Client: My nanobody covers a patch of helix and loops on a putative Se/S carrier protein-like domain-containing protein from Bacillota.

The target sequence: MKEKQFGVITFKSTHYAIKGDLIFKEHNINYRTIPTPREITRSCGLAIKFDLEDTDLVRDIIEKNQLTVEGIFKLIKDDQGYKAEKLN

The starting nanobody, numbered sequentially: QVQLVESGGGLVQAGGSLRLSCAASESLSSLGAMGWFRQAPGPEREFVATIILRLGFTYYRNSVKGRFTISRDNAKNTVYLQMNNMKPEDTAVYYCAAGLRYSLRSEKRVDYWGQGTQVTVSS

The two are predicted to dock like this:
Amino acid sequence: MKEKQFGVITFKSTHYAIKGDLIFKEHNINYRTIPTPREITRSCGLAIKFDLEDTDLVRDIIEKNQLTVEGIFKLIKDDQGYKAEKLN
Amino acid sequence: QVQLVESGGGLVQAGGSLRLSCAASESLSSLGAMGWFRQAPGPEREFVATIILRLGFTYYRNSVKGRFTISRDNAKNTVYLQMNNMKPEDTAVYYCAAGLRYSLRSEKRVDYWGQGTQVTVSS
């Protein structure tokens, strides 16, 4: 079964994705490194999945650690599959 | 087992202030987050405020931003909710909450609840 909605952080390169994984590993939140979903135009094949409830915390962790990200997205499943919405 | 003991509830006039306290039975360093939920008449407790104990980040329900402030005192294993400029719609039972994970934005993330303390705001 797939989740109905979740967050995704994208990166310009694998270098930044690996930094992101290291940073979030230390912050005890529910996250995973995943292949970048096809619904998102991407420049790197690795992304970080997180729970949407944690969006504000994720943004604060990114800012505090000066992590370079390409974008933050919300993926929502409806009757026709997943759609991606960019989060500010 | 972590026990949470609330204090500071009561009756207050609209525009007034109250400070709630929540003392934890163990060091705050053993927890990820603490916070406050409230329940007015209805089936669900609504999120009010949380503090991420290791990082110090705070988050608030939009309707209380600028009026309520969550803080902590690690030496006393206590979290506070300072409630200023209170309104009748703030009337509720306030519950202290703690979680082993960082986020406490929803009830499903709460590992430990207090018993609740009544807050009533009269007009």

Consultant: The patch includes an acidic stretch, target Asp51 to Asp60, and the neighboring Glu26 to Ile29. All structures and binding effects here are computed, not measured, and may be mistaken. Each variant is compared with the baseline, the best design so far.

Client: How does Phe57Ile, in CDR2, compare with the starting design?

Consultant: It is predicted to bind more weakly. Binder Phe57 rests against target Leu57, Asp60 and Lys64. Isoleucine gives no reliable pose, perhaps because it cannot cover that helix as a flat ring does.

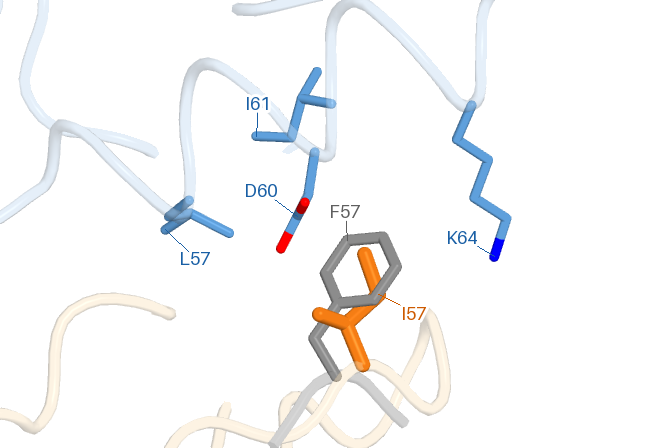
Phe57Ile near target Leu57, Asp60, Ile61 and Lys64, with the old side chain gray, the new orange and target residues blue. In every panel, a dashed line is a polar contact in that particular model; some don't hold up in repeat predictions, and the text doesn't count them.

Client: True or false: Arg109Ala, in CDR3, binds about as well as the baseline?

Consultant: False; predicted binding is far worse. Binder Arg109 forms salt bridges with target Asp51, Glu53 and Asp54. Alanine has neither the charge nor the reach, which likely explains why the pose becomes uncertain.

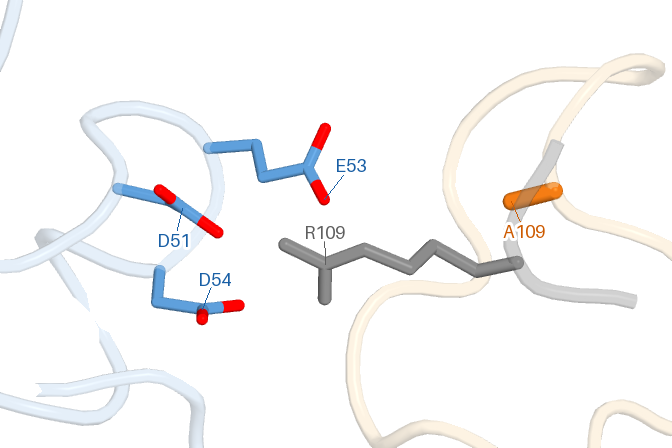
Arg109Ala near target Asp51, Glu53 and Asp54.

Client: Is the variant with Phe57Met, Tyr59Trp, Leu104Tyr and Arg109Ser a stronger binder?

Consultant: No, far weaker in prediction, with no dependable pose. Binder Leu104 has no steady contact to lose, but the other mutations remove the charge at 109 and alter the helix-facing aromatics, including Tyr59, which hydrogen-bonds to target Asp60. The blame cannot be apportioned.

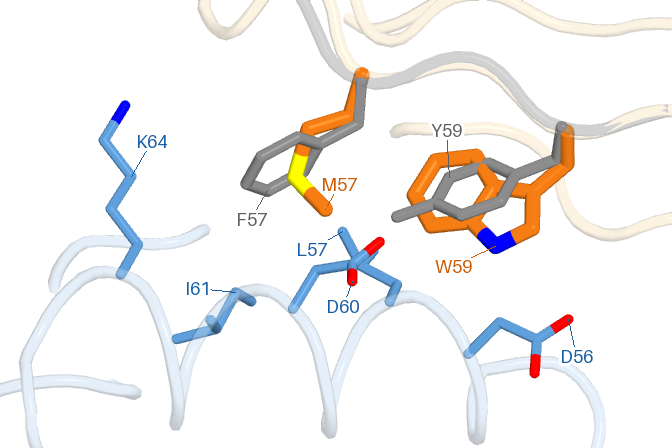
Phe57Met and Tyr59Trp, overlaid on the baseline pose, near target Asp56, Leu57, Asp60 and Lys64.

Client: Does Tyr102Phe, in CDR3, strengthen binding?

Consultant: No, predicted binding stays about the same. Like tyrosine, phenylalanine lies against target Asn28 and Ile29; it adds contact with His27 and a backbone hydrogen bond to Asn28. The hydroxyl seems dispensable, and the baseline stays.

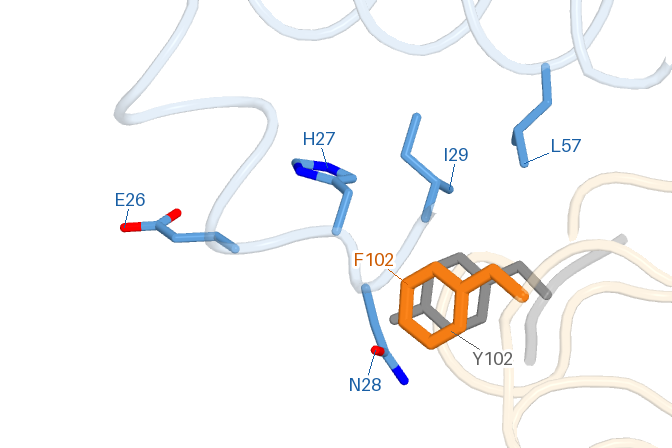
Tyr102Phe near target His27, Asn28 and Ile29.

Client: Tyr102Leu with Arg109Lys: stronger or weaker?

Consultant: Stronger, as modelled, so this becomes the baseline. Binder Lys109 keeps the salt bridges to target Asp51, Glu53 and Asp54. Leucine touches target His27 instead of Asn28 and Ile29, and binder Leu55 gains contact with target Lys64. Neither mutation can be credited alone.

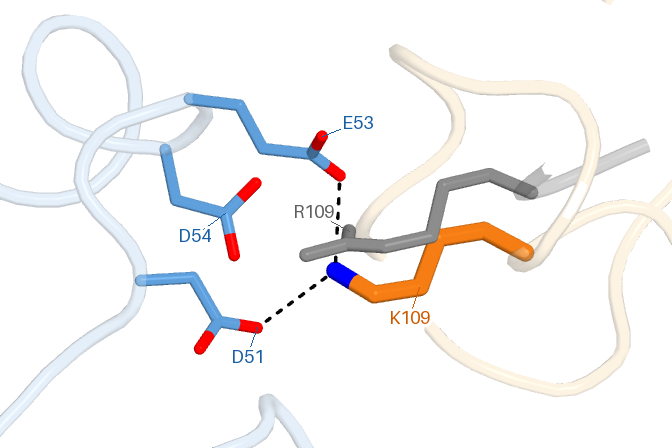
Arg109Lys near target Asp51, Glu53 and Asp54.

Client: How does Tyr59Gly with Arg105His compare?

Consultant: It is expected to bind far more weakly, and its placement is uncertain. Glycine removes the ring lying against target Asp56, Leu57 and Asp60, plus the hydrogen bond to Asp60. Histidine is shorter than the arginine beside target Glu53, and mostly uncharged. Either loss could matter.

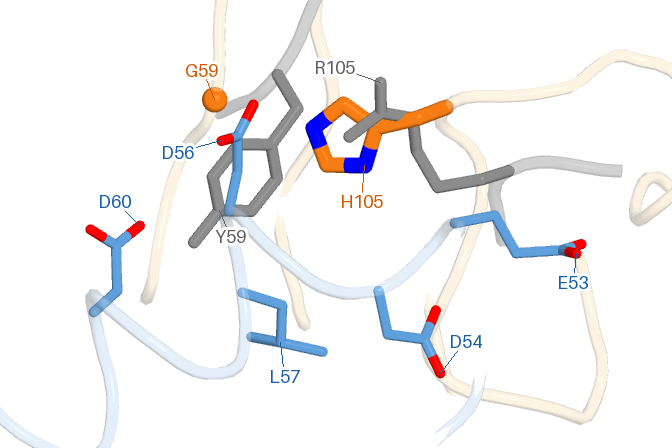
Tyr59Gly and Arg105His near target Glu53, Asp56, Leu57 and Asp60.

Client: True or false: Ser106Val, in CDR3, binds about as well as the baseline?

Consultant: True, by prediction. Valine trades serine's hydrogen bond to target Glu53 for packing against it, while binder Leu102 picks up target Ile29. These changes may offset each other. Serine stays.

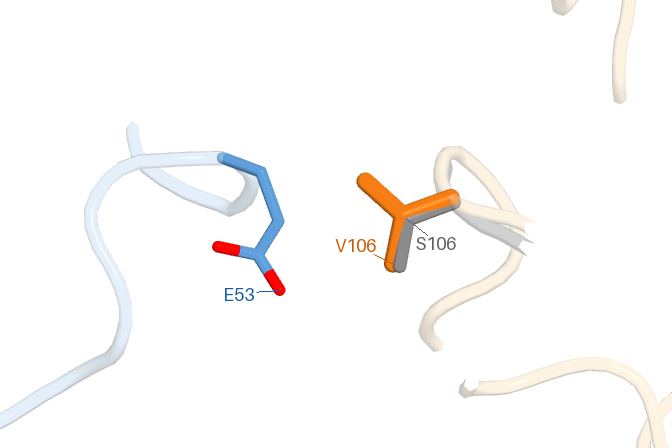
Ser106Val near target Glu53.

Client: Is Ser103Asn, also in CDR3, a stronger binder?

Consultant: No, it is predicted to be weaker. Binder Ser103 hydrogen-bonds to target Asp54, whereas asparagine yields no trustworthy pose. It is polar too, but may be too long for that spacing.

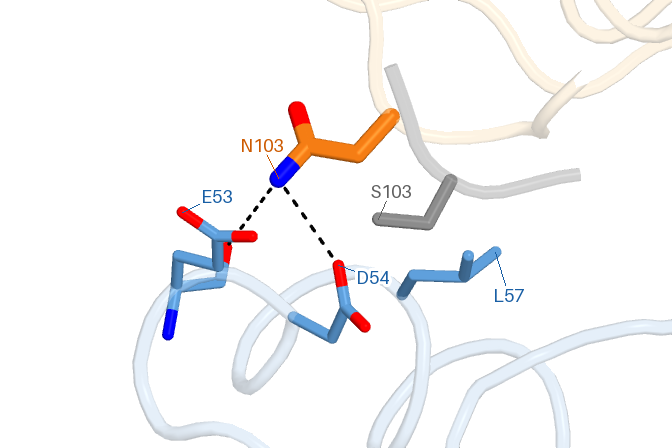
Ser103Asn near target Glu53, Asp54 and Leu57.

Client: Does Leu102Asn strengthen binding?

Consultant: Yes, predicted binding strengthens, and this is the new baseline. Leucine only leans on target His27. Asparagine hydrogen-bonds to that residue's backbone, packs against Asn28 and pairs with it backbone to backbone. Binder Leu100 and Arg101 gain hydrogen bonds to target Asn28 and Ile29 respectively, though binder Leu55 loses target Lys64. A small amide seems to suit this loop's exposed backbone.

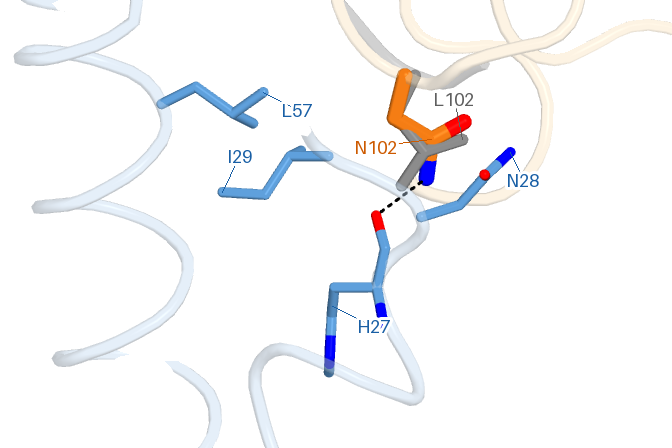
Leu102Asn near target His27, Asn28 and Ile29.

Client: Phe57Trp, Arg101Asn, Asn102Gly and Ser106Tyr together: stronger or weaker?

Consultant: Far weaker, as computed, without a credible pose. The side chains engaging target His27 to Ile29 shrink, while bulkier ones face the target helix and Glu53. Lost bonds and crowding are both plausible.

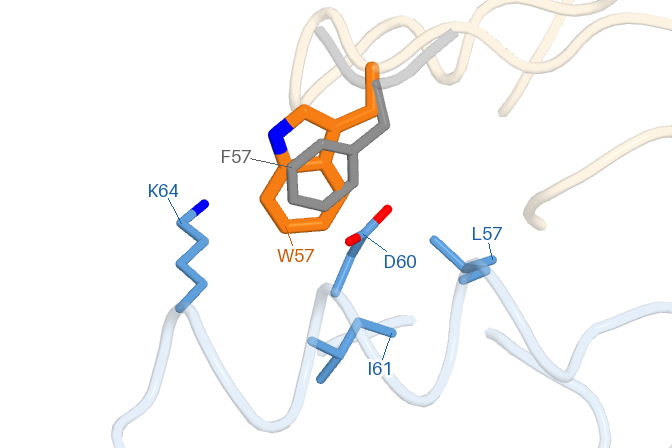
Phe57Trp, overlaid on the baseline pose, near target Leu57, Asp60, Ile61 and Lys64.

Client: How does Leu55Val with Asn102Leu compare?

Consultant: Predicted binding is far weaker, and no pose is convincing. Restoring leucine at 102 gives up the favorable amide, while valine at CDR2 position 55 may fall short of target His27, which Leu55 touches.

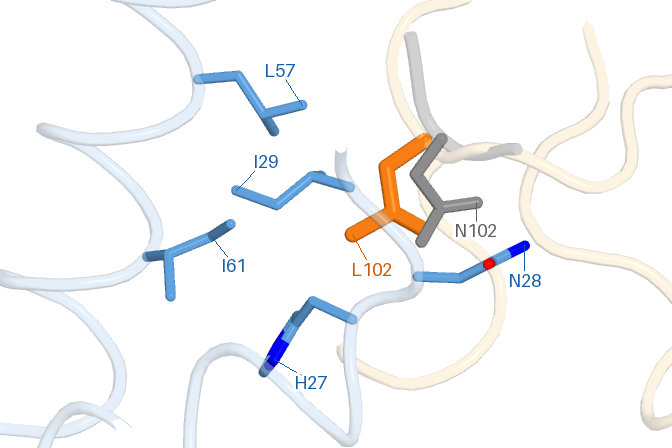
Asn102Leu near target His27, Asn28 and Ile29.

Client: True or false: Ser106Tyr alone binds about as well as the baseline?

Consultant: False; it is predicted to bind far worse. Binder Ser106 hydrogen-bonds to target Glu53 through both backbone and side chain, and tyrosine leaves the pose unresolved. Since valine is tolerated in an earlier baseline, bulk is a likelier cause than losing serine's hydroxyl.

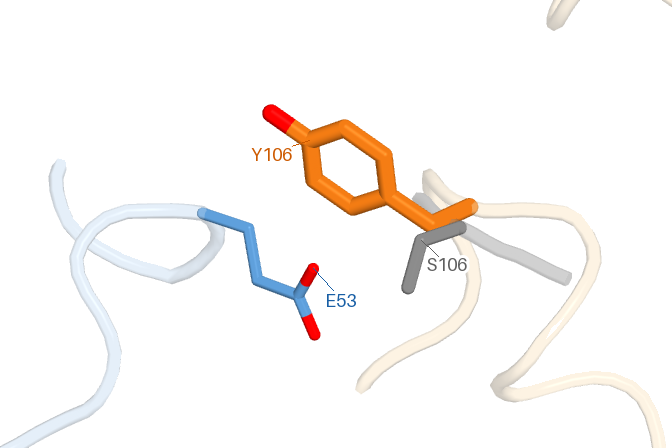
Ser106Tyr near target Glu53.

Client: Is Phe57Ile with Tyr59Asn a stronger binder?

Consultant: No, far weaker in the model, with no settled placement. Both rings covering target Leu57 and Asp60 are gone. Phe57Ile is already unfavorable alone, and asparagine probably cannot replace tyrosine's broad surface.

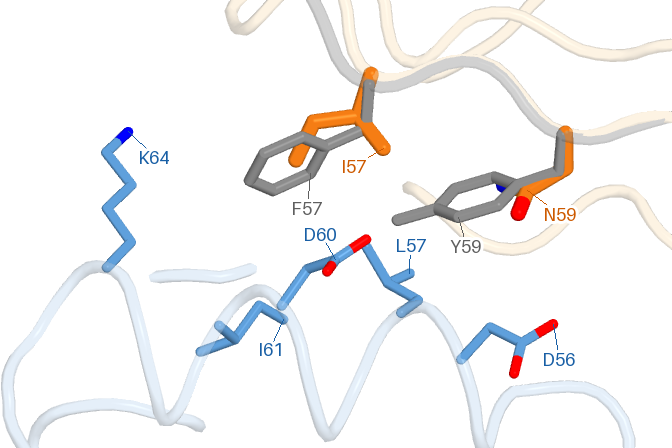
Phe57Ile and Tyr59Asn, overlaid on the baseline pose, near target Asp56, Leu57, Asp60 and Lys64.

Client: Does Arg101Lys with Asn102Phe strengthen binding?

Consultant: No, predicted binding gets far weaker. Both new residues still touch target Asn28, but lysine loses the hydrogen bond to the target Ile29 backbone, and phenylalanine loses the one to the His27 backbone. Binder Ser106 also loses its backbone bond to target Glu53. Packing apparently does not compensate.

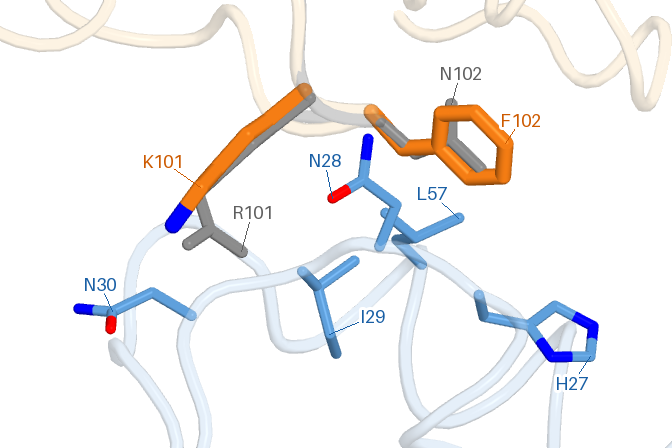
Asn102Phe and Arg101Lys near target His27, Asn28 and Ile29.

Client: Leu55Phe with Tyr59Glu: stronger or weaker?

Consultant: Far weaker, by prediction, and the binding geometry is unclear. Glutamate replaces a ring with negative charge beside target Asp56 and Asp60, inviting repulsion. Phenylalanine might also crowd target His27; the effects are not separated.

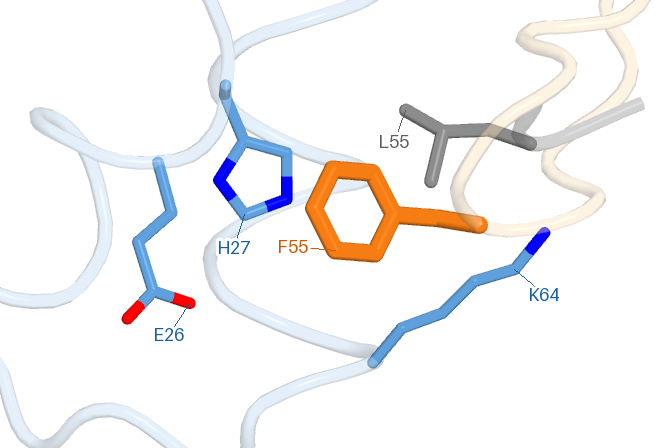
Leu55Phe near target Glu26, His27 and Lys64.

Client: How does the variant with Leu53Ile, Leu100Ile, Arg101Lys and Arg105Lys compare?

Consultant: It is predicted to bind more tightly and becomes the baseline. Binder position 53 still has no steady contact, and Ile100 keeps the backbone bond to target Asn28. Binder Lys105 retains arginine's contacts with target Glu53 and salt bridge to Asp56. Binder Lys101 still touches target Asn28 but loses the bond to Ile29. These contacts do not explain the gain, though it suggests Asn102Phe is the larger problem in the earlier pairing with Arg101Lys.

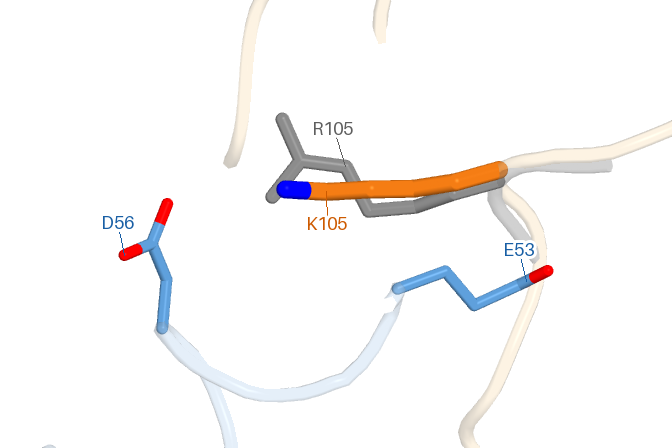
Arg105Lys near target Glu53 and Asp56.

Client: True or false: Leu104Arg, in CDR3, binds about as well as the baseline?

Consultant: False; expected binding is far worse. Binder Leu104 only grazes target Glu53, yet arginine leaves no well-defined pose. The contacts do not explain why, but added positive charge does not automatically suit this acidic surface.

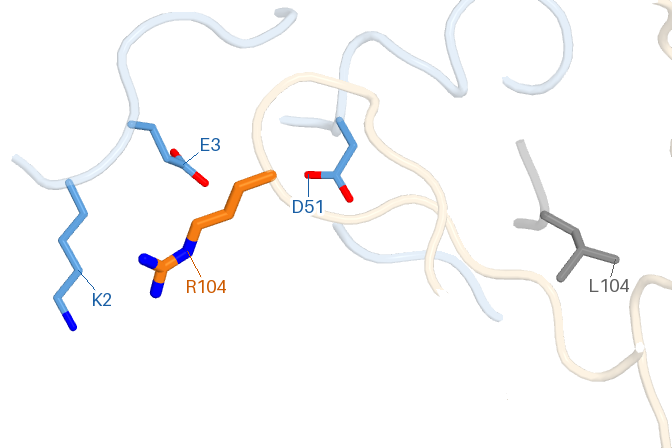
Leu104Arg, overlaid on the baseline pose, near target Lys2, Glu3 and Asp51.

Client: Which design is best overall?

Consultant: The one carrying Leu53Ile, Leu100Ile, Arg101Lys, Tyr102Asn, Arg105Lys and Arg109Lys relative to the start. It is predicted to bind far better than the starting design, with a confidently modelled interface.

Its sequence: QVQLVESGGGLVQAGGSLRLSCAASESLSSLGAMGWFRQAPGPEREFVATIIIRLGFTYYRNSVKGRFTISRDNAKNTVYLQMNNMKPEDTAVYYCAAGIKNSLKSEKKVDYWGQGTQVTVSS

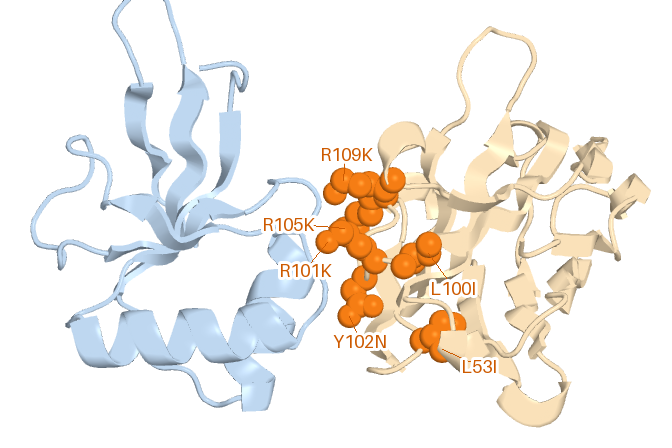
The whole final complex, target pale blue and binder pale orange, with side chains that differ from the start as orange spheres.

Client: What does this target want from a binder?

Consultant: The predictions favor positive side chains at binder 109, facing target Asp51, Glu53 and Asp54, and at 105, facing Asp56; lysine serves at both. They favor binder Phe57 and Tyr59 across the helix around target Leu57 and Asp60, with binder Ile52 and Leu55 packing nearby. Asparagine is preferred at binder 102, bonding to the backbone of target His27 and Asn28, as are small residues at 103 and 106, where serines bond to target Asp54 and Glu53.

They argue against removing the charge at binder 109, replacing the CDR2 aromatics, enlarging 103, or placing tyrosine at 106 or arginine at 104. The case for Tyr59, Leu55 and the charge at 105 is less direct, since those positions change only alongside others.